Engineer: The target is a VOC domain-containing protein from Janibacter, possibly just one domain of it, and the binder is a 91-residue minibinder.

Target sequence: MDDMDDMDDMDDMEISPKLVVSDATAAMAFMVDVLDARPGPVHRSGGAVQHASVTVAGRAFSLKDADAYDPVPTPGAIVEVVCADPDSLAERAVAHGATVLIPVDDQPYGARAGRLVDPWGTQWLVTTPVKDV

Starting binder: SKKALVIIEQPSPSLRLITVTFEDGIEKEYAFAADSVEDLYEEVKEELKEALEDPNVSELDIEFYKAMVEGLELKLKNPGKNTFEFELKNQ

Modelled complex:
């Protein structure tokens, strides 16, 4: 019985990253424009976004506006986007204000990959799947 | 019936926000990636339909969806307005 209860707790777990950004509304719009994200509910306190829901490729993310307690992380986590055409995705991201940190190129581990940062503080790794052979 | 305030905003070309406030001060804000107010209206109606069929969705959340649908109906009739106040219909 106790082992079943522990397994039930694990079955109820959900995990999603929370991105701390300088402008959560603008960051959400970037994810919509670049990644076809599906936005969701927004919670504000004192005008600042404390939690905004967004789904990208079936994965849940949340966003919040940076504040004195939660500044934009430096370095923060890197969001990895696995896609068939990272060159085109990077071009679209740059058209929407991202800066290239590492140009998309063939990498020694068998993927074509690059790194960008958006104006609001999130780093994006855009990459093909890693080749098994 | 209860009084609702619905504010519809478009902070960017691809992002639309709907804020619903009820007279008791309870408020929620929703974000959508819709190309037009017409598309937004159809999307929110579908979400309401799904919520009505889902036993895990609270009655309060259903009221928020209903308020958004009614606010969008008013928006379609009044394209120049973004703020709507009305008595929520219980249907």
């Amino acid at each position: 019985m106790d082992d079943m209860d522990d397994m039930d707790d694990m079955d109820d777990m959900e995990i999603s990253p929370k991105l701390v950004v300088s402008d959560a509304t603008a960051a959400m719009a970037f994810m919509v424009d670049v990644l076809d994200a599906r936005p969701g509910p927004v919670h504000r306190s004192g005008g600042a976004v404390q939690h905004a829901s967004v789904t990208v490729a079936g994965r849940a993310f949340s966003l919040k506006d940076a504040d004195a307690y939660d500044p934009v992380p430096t370095p923060g986590a890197i969001v990895e986007v696995v896609c068939a055409d990272p060159d085109s995705l990077a071009e679209r991201a740059v058209a929407h204000g991202a800066t290239v940190l590492i140009p998309v190129d063939d990498q020694p581990y068998g993927a074509r990959a690059g790194r960008l940062v958006d104006p609001w503080g999130t780093q994006w790794l855009v990459t093909t799947p890693v080749k098994d052979v | 019936s209860k009084k609702a305030l619905v504010i519809i905003e478009q902070p960017s070309p691809s992002l639309r926000l709907i804020t619903v406030t009820f007279e008791d001060g309870i408020e929620k804000e929703y974000a959508f990636a819709a190309d037009s107010v017409e598309d937004l209206y159809e999307e929110v109606k579908e979400e309401l339909k799904e919520a009505l069929e889902d036993p895990n969705v609270s009655e309060l959340d259903i009221e928020f969806y209903k308020a958004m649908v009614e606010g969008l109906e008013l928006k379609l009739k009044n394209p120049g307005k973004n703020t709507f106040e009305f008595e929520l219909k219980n249907q």

What does the site look like?

Analyst: It spans a target helix and a neighbouring strand. Binder Leu15 rests against target Thr25, Met28, Ala29 and Pro39, while binder Glu29 and Ala31 form backbone hydrogen bonds with target Val42 and Gly40. All structures and changes in binding here are computed, and no measurement confirms them.

Engineer: The starting binder is our reference, and all mutations are in the binder. The first trial puts tyrosine in place of Phe32, a third-strand residue that only grazes target Pro39. What happens?

Analyst: The ranking is about the same, so the reference stays. Tyrosine grazes Pro39 too, and its added hydroxyl finds no partner on the target.

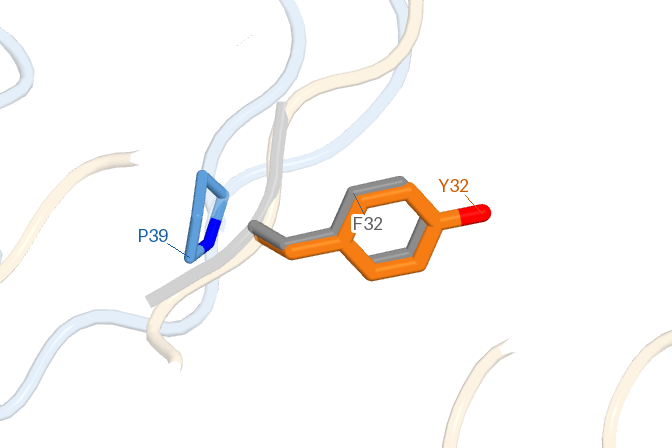
Tyrosine in place of Phe32 near target Pro39, with the old side chain gray, the new one orange and target residues blue. Dashes in these pictures mark polar contacts in a single prediction; only those that persist from model to model count as bonds in the text.

Engineer: What about arginine in place of Ser14, a loop residue that hydrogen-bonds to target Asp33?

Analyst: It ranks higher and becomes the reference. Arg14 trades that hydrogen bond for a salt bridge with target Asp36. Its long, positively charged side chain probably suits this acidic stretch by reaching a carboxylate that serine cannot.

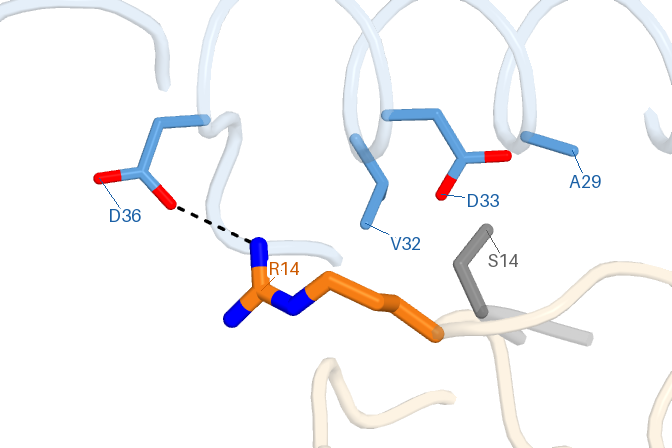
Arginine in place of Ser14, with target Ala29, Val32, Asp33 and Asp36.

Engineer: Next come threonine in place of Glu29 and tyrosine in place of Phe32. Besides its backbone bond, Glu29 lies against target Val42 and Arg44 and forms a salt bridge with the latter. Phe32 skims target Pro39.

Analyst: The modelled interface is about as good as before, and neither mutation is kept. Thr29 retains the backbone bond and packing with Val42 but loses the salt bridge, and Tyr32 still skims Pro39. Binder Ala31 loses its bond to target Gly40, while binder Glu9 pairs with Arg44, which may compensate.

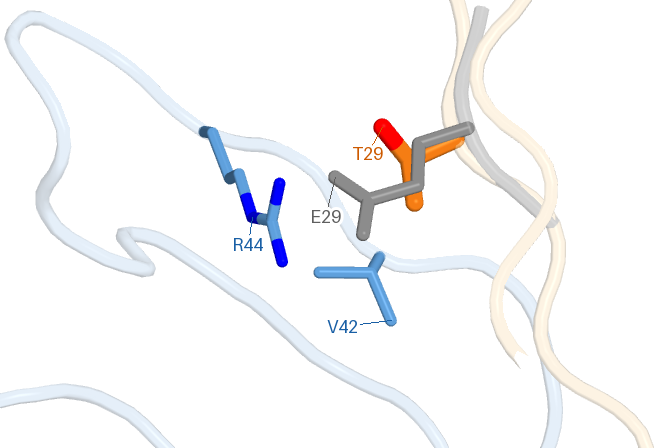
Threonine in place of Glu29, with target Val42 and Arg44.

Engineer: Suppose we have glycine in place of Arg14 and valine in place of Leu15. Arg14 pairs with target Asp36, and Leu15, on the second strand, sits against target Met28, Ala29 and Pro39.

Analyst: That ranks far lower and is dropped. No reliable bound arrangement emerges, so there are no new contacts to read. Losing the charge and shortening the hydrophobic side chain could each be costly, but this trial cannot separate them.

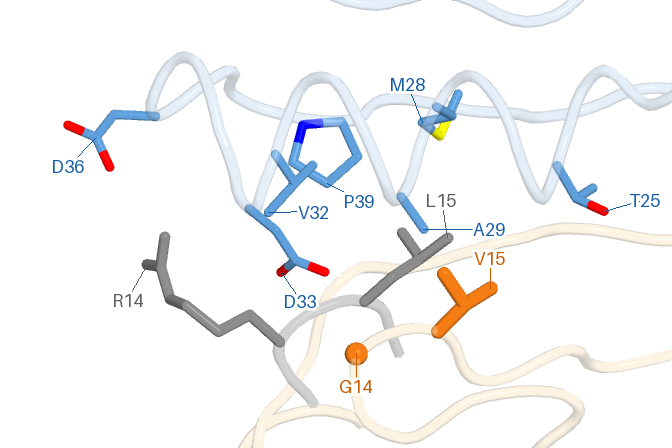
Valine in place of Leu15 and glycine in place of Arg14, with target residues including Met28, Ala29, Asp36 and Pro39.

Engineer: How does tyrosine in place of Phe32, at the fringe of target Pro39, fare alone on this reference?

Analyst: It comes out roughly level and is not adopted. Either ring makes only glancing contact with Pro39.

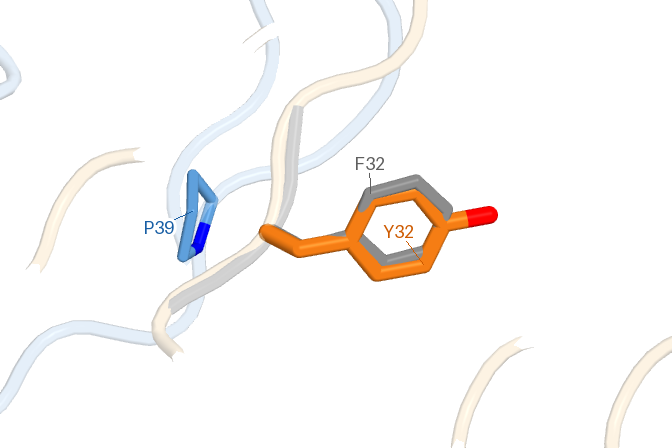
Tyrosine in place of Phe32, beside target Pro39.

Engineer: Now take tyrosine in place of Leu15, leucine in place of Glu29, isoleucine in place of Phe32 and glycine in place of Ala33. Leu15 covers target Met28, Ala29 and Pro39, and Glu29 holds target Val42 and Arg44. Ala33 rests on Pro39, which Phe32 just brushes.

Analyst: The modelled interface deteriorates, so the reference stands. Tyr15 keeps leucine's contacts and adds target Val32, and Ile32 still brushes Pro39. Leu29 lies against Val42 and Arg44 without the backbone bond or salt bridge, Gly33 hardly reaches Val32 and Pro39, and binder Ala31 lets go of target Pro39 and Gly40. The lost strand pairing is a plausible cause, though no single mutation can be blamed.

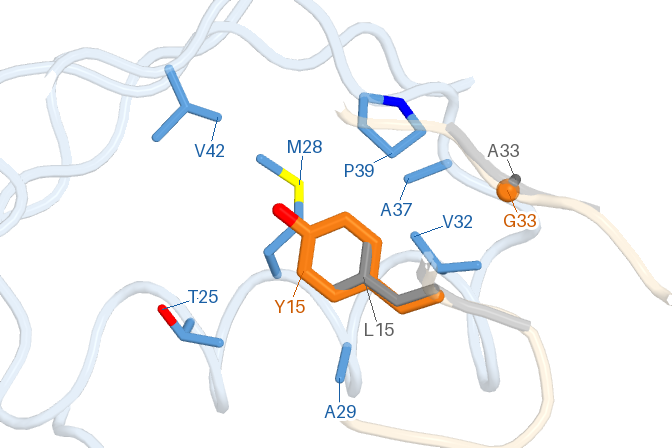
Tyrosine in place of Leu15 and glycine in place of Ala33, with target residues including Met28, Ala29, Val32 and Pro39.

Engineer: Another trial combines glycine in place of Ser12, isoleucine in place of Leu15, arginine in place of Glu29 and phenylalanine in place of Ala33. Loop residue Ser12 hydrogen-bonds to target Asp33. Leu15 meets target Met28, Ala29 and Pro39, Glu29 engages target Val42 and Arg44, and Ala33 touches Pro39.

Analyst: It underperforms by a wide margin in silico and is discarded, with no trustworthy placement on the target. Arginine might repel Arg44, phenylalanine might crowd Pro39, isoleucine branches differently from leucine, and glycine lacks serine's hydroxyl. Any of these could contribute.

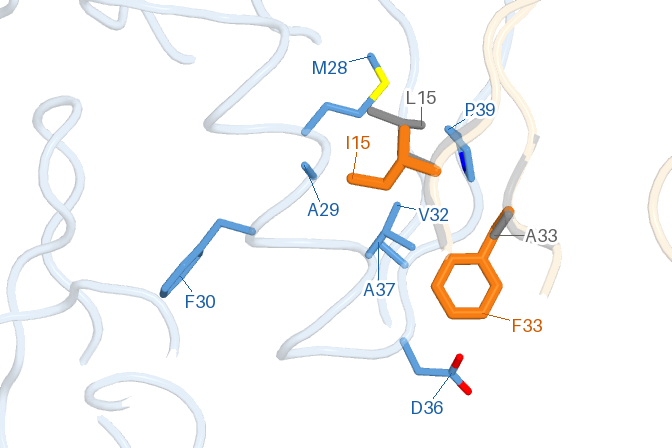
Isoleucine in place of Leu15 and phenylalanine in place of Ala33, laid onto the earlier design's pose, with target residues including Met28, Ala29, Val32 and Pro39.

Engineer: And glycine in place of Ala31, with aspartate in place of Glu47? Ala31 sits against target Pro39 and bonds to the backbone of target Gly40. Glu47, in the first helix, has no stable target contact.

Analyst: The modelled interaction gets stronger, and both mutations enter the reference. Gly31 keeps the Gly40 bond but gives up the packing on Pro39, while Asp47 makes no lasting contact. Removing the methyl group may let the strands settle together, but the contacts don't establish that, and neither mutation is tested alone.

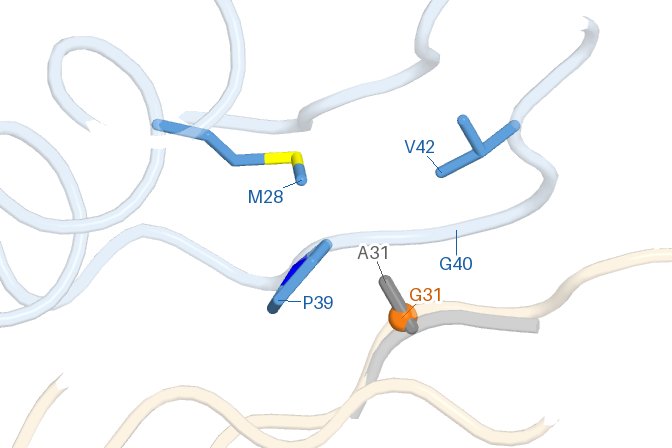
Glycine in place of Ala31, with target Met28, Pro39, Gly40 and Val42.

Engineer: What does isoleucine in place of Arg14 do? The arginine now leans on target Val32 as well as pairing with target Asp36.

Analyst: The design ranks much lower, so Arg14 stays. Ile14 preserves the Val32 contact but cannot form the salt bridge. Hydrophobic packing alone seems a poor substitute beside these acidic residues.

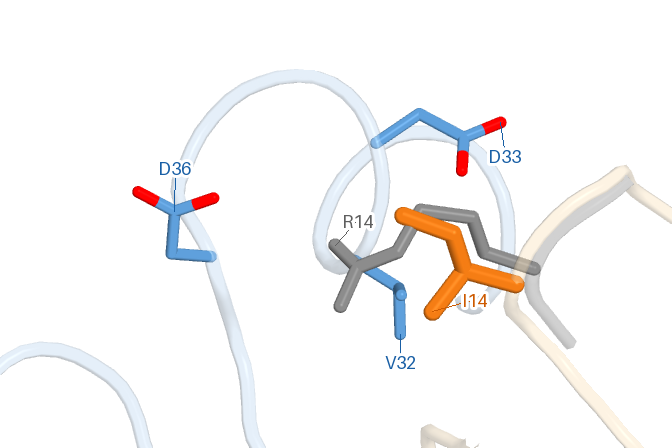
Isoleucine in place of Arg14, with target Val32, Asp33 and Asp36.

Engineer: Then there is aspartate in place of Phe32, whose ring only just meets target Pro39.

Analyst: The modelled interface deteriorates sharply, and the mutation is rejected. The binder has no dependable docked position. So faint a contact doesn't explain this; perhaps the ring supports the binder's own fold, which a small charged side chain would unsettle.

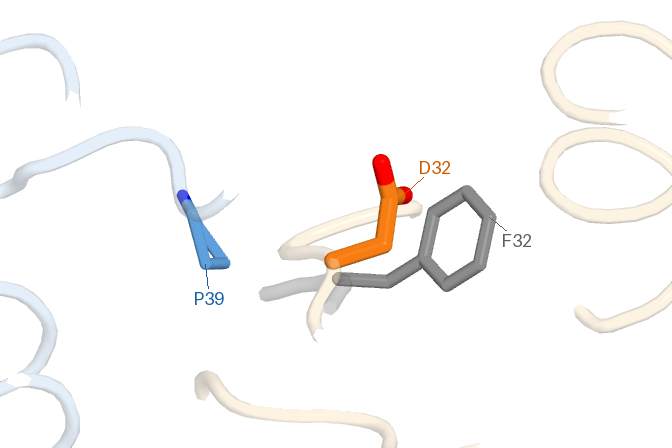
Aspartate in place of Phe32, near target Pro39.

Engineer: What of glycine in place of Ser1, at the binder's N-terminus, with no steady hold on the target?

Analyst: The ranking hardly moves, and Ser1 remains. Glycine makes no persistent contact either, as expected away from the interface.

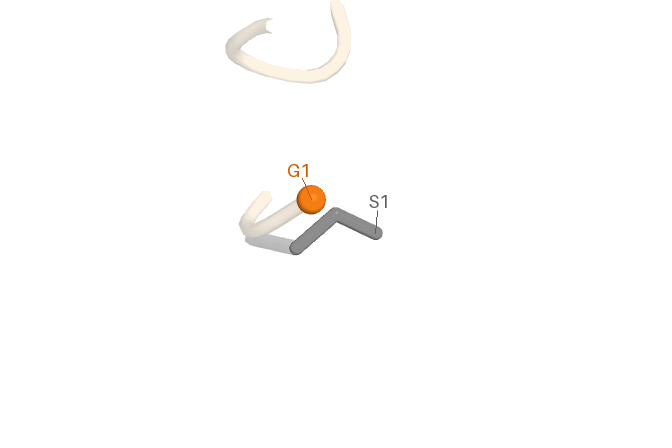
Glycine in place of Ser1, with no target residue close enough to draw.

Engineer: Consider methionine in place of Leu17, arginine in place of Glu29, leucine in place of Phe32 and serine in place of Ala33. Leu17, on the second strand, lightly touches target Thr25, Met28, Val42 and Arg44. Glu29 bonds with Val42 and Arg44. Phe32 grazes target Pro39, and Ala33 lies against Pro39 and target Val32.

Analyst: This variant greatly underperforms the reference in silico and is set aside. Its binding geometry is too uncertain to describe. A positive charge facing Arg44 and a polar serine on a hydrophobic patch are both suspects, but the causes are entangled.

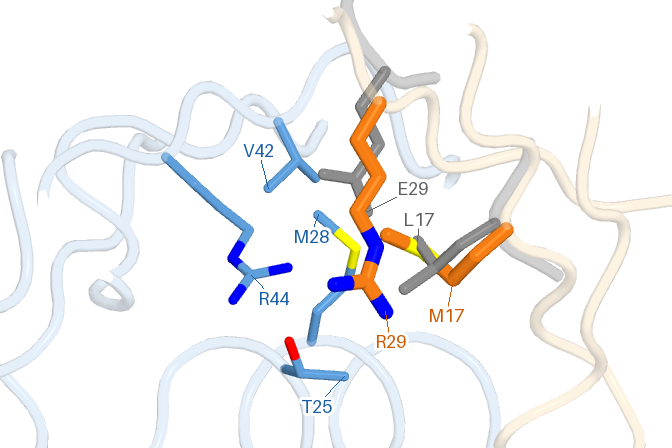
Arginine in place of Glu29 and methionine in place of Leu17, with target Thr25, Met28, Val42 and Arg44.

Engineer: With Gly31 and Asp47 present, what comes of tyrosine in place of Phe32, still at the edge of target Pro39?

Analyst: The modelled interaction is essentially unchanged, as is the reference. Tyrosine keeps the same light touch, so the two aromatic rings appear interchangeable.

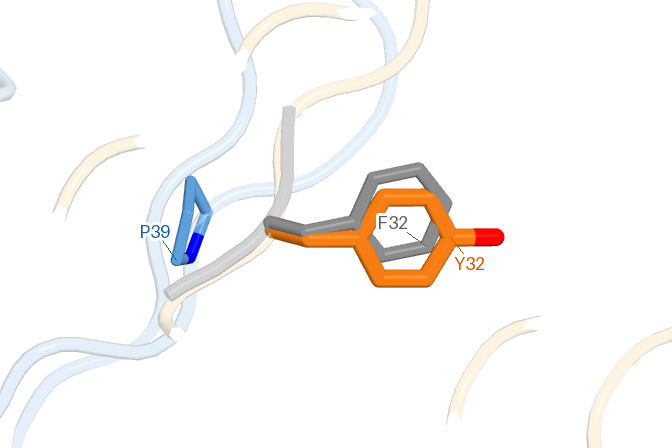
Tyrosine in place of Phe32, next to target Pro39.

Engineer: Now lysine in place of Arg14, methionine in place of Leu17, arginine in place of Glu29 and aspartate in place of Gly31. Arg14 contacts target Val32 and Asp36, and Leu17 skirts target Thr25, Met28, Val42 and Arg44. Glu29 pairs with Val42 and Arg44, and Gly31 with target Gly40.

Analyst: The modelled interaction gets much weaker, and none of these is kept. Lys14 preserves arginine's contacts and adds a backbone bond to target Asp33, while Met17 only brushes Thr25. Arg29 hydrogen-bonds to Thr25 but puts its charge near Arg44, and Asp31 presses on target Pro39 and Val42. Both lose their backbone bonds to the target strand.

Elsewhere in the binder, Leu15 leaves Pro39, Ser12 meets target Ala29 and Glu27 pairs with Arg44. Broken strand pairing and charge repulsion probably outweigh those new contacts.

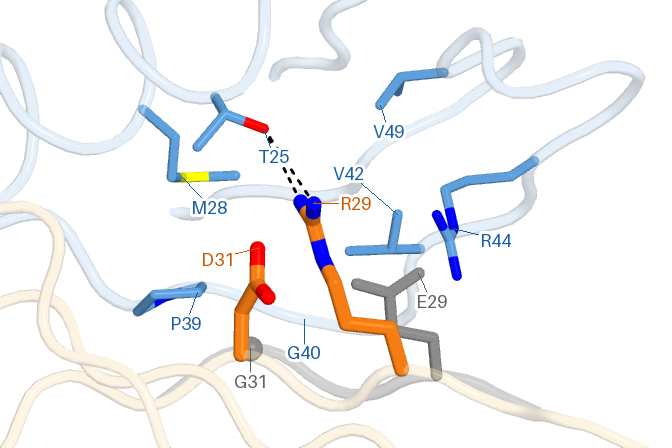
Arginine in place of Glu29 and aspartate in place of Gly31, with target residues including Thr25, Pro39, Gly40, Val42 and Arg44.

Engineer: How about valine in place of Pro11, glutamate in place of Pro13, tyrosine in place of Phe32 and glutamate in place of Lys81? In the loop, Pro11 rests on target Thr25 and Pro13 just reaches target Asp33. Phe32 skims target Pro39, and Lys81, in another loop, has no regular contact.

Analyst: It outperforms the reference in silico and replaces it, with all four mutations. Val11 stays on Thr25, and Glu13 hydrogen-bonds to target His96, despite sitting near the like-charged Asp33. Binder Arg14 gains a backbone bond to Asp33, while Tyr32 and Glu81 add no contacts. Replacing the rigid prolines may let the loop fit better. Tyrosine alone is neutral in earlier trials, but the credit cannot be assigned to any one mutation.

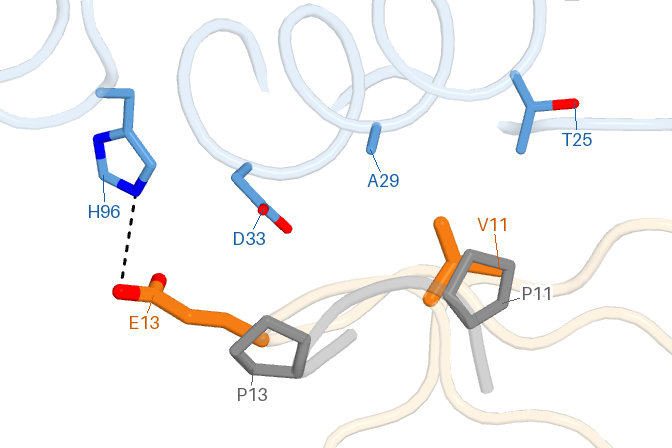
Valine in place of Pro11 and glutamate in place of Pro13, with target Thr25, Ala29, Asp33 and His96.

Engineer: Next are glutamine in place of Glu13, which lies by target Asp33 and bonds to target His96, and arginine in place of Gly31, which pairs with target Gly40.

Analyst: The pair ranks lower and is not carried forward. Gln13 keeps the His96 bond, removes the like charge and gains a backbone bond to Asp33. Arg31 hydrogen-bonds to target Thr25 and lies against Thr25, Met28, Pro39 and Val42, with its charge near target Arg44. The Gly40 bond disappears, and binder Glu29 loses its bond and packing with Val42. The bulky arginine likely pries the strands apart, although it is not tested alone.

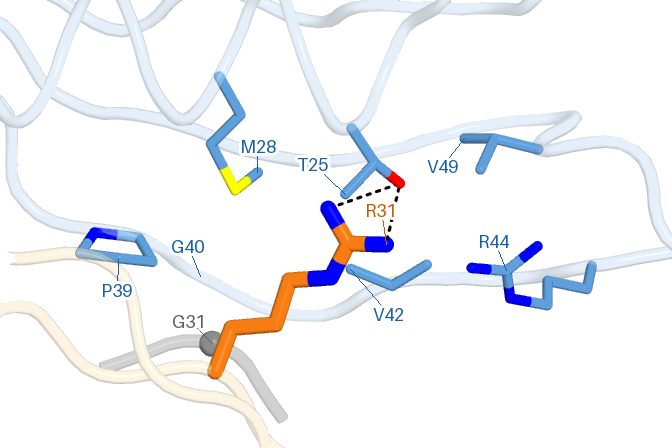
Arginine in place of Gly31, with target residues including Thr25, Met28, Pro39, Gly40, Val42 and Arg44.

Engineer: And glutamine in place of Leu15, which nestles among target Met28, Ala29, Val32 and Pro39?

Analyst: The modelled interface deteriorates severely, so leucine stays. No convincing complex is predicted. Glutamine is similar in size, which suggests that burying a polar amide on this hydrophobic patch is the problem.

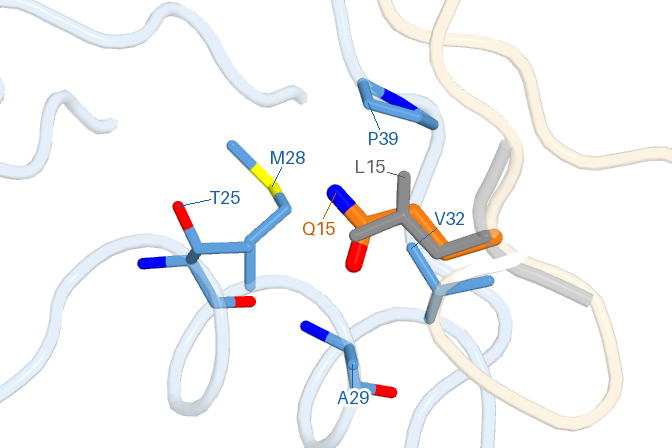
Glutamine in place of Leu15, with target Thr25, Met28, Ala29, Val32 and Pro39.

Engineer: Which design is best overall?

Analyst: The current reference, which carries Val11, Glu13, Arg14, Gly31, Tyr32, Asp47 and Glu81. It ranks far higher than the start, and its interface is predicted with confidence.

Final binder: SKKALVIIEQVSERLRLITVTFEDGIEKEYGYAADSVEDLYEEVKEDLKEALEDPNVSELDIEFYKAMVEGLELKLKNPGENTFEFELKNQ

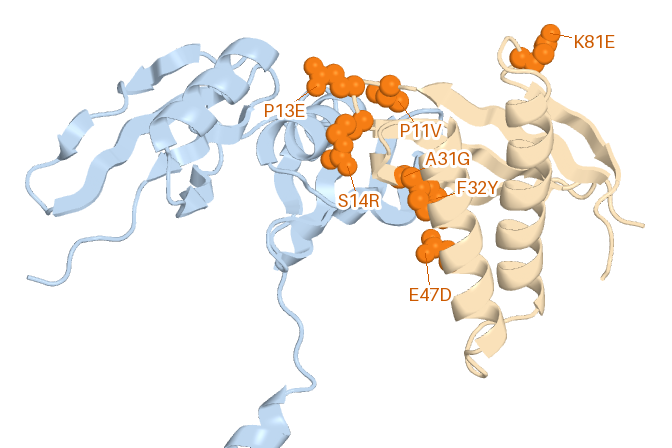
The whole final complex, with the target pale blue, the binder pale orange and the side chains that differ from the start as orange spheres.

Engineer: So what does this target want from a binder?

Analyst: The predictions favor leucine at binder position 15, against target Met28, Ala29, Val32 and Pro39, and arginine at 14, paired with target Asp36. In the same loop, the best design has Val11 on target Thr25, with polar Ser12 and Glu13 bonding to target Asp33 and His96.

They also favor backbone pairing from binder positions 29 and 31 to target Val42 and Gly40. Glycine suits 31, and glutamate at 29 supplies an acidic partner for target Arg44, though threonine is tolerated when binder Glu9 takes over that role. Small, nonpolar Ala33 fits against Pro39, and either phenylalanine or tyrosine serves at 32.

The predictions argue against glutamine at 15, isoleucine at 14 and aspartate at 32. On evidence from combined mutations only, they also discourage arginine at 29 and larger, charged side chains at 31, whose added contacts come with a loss of strand pairing.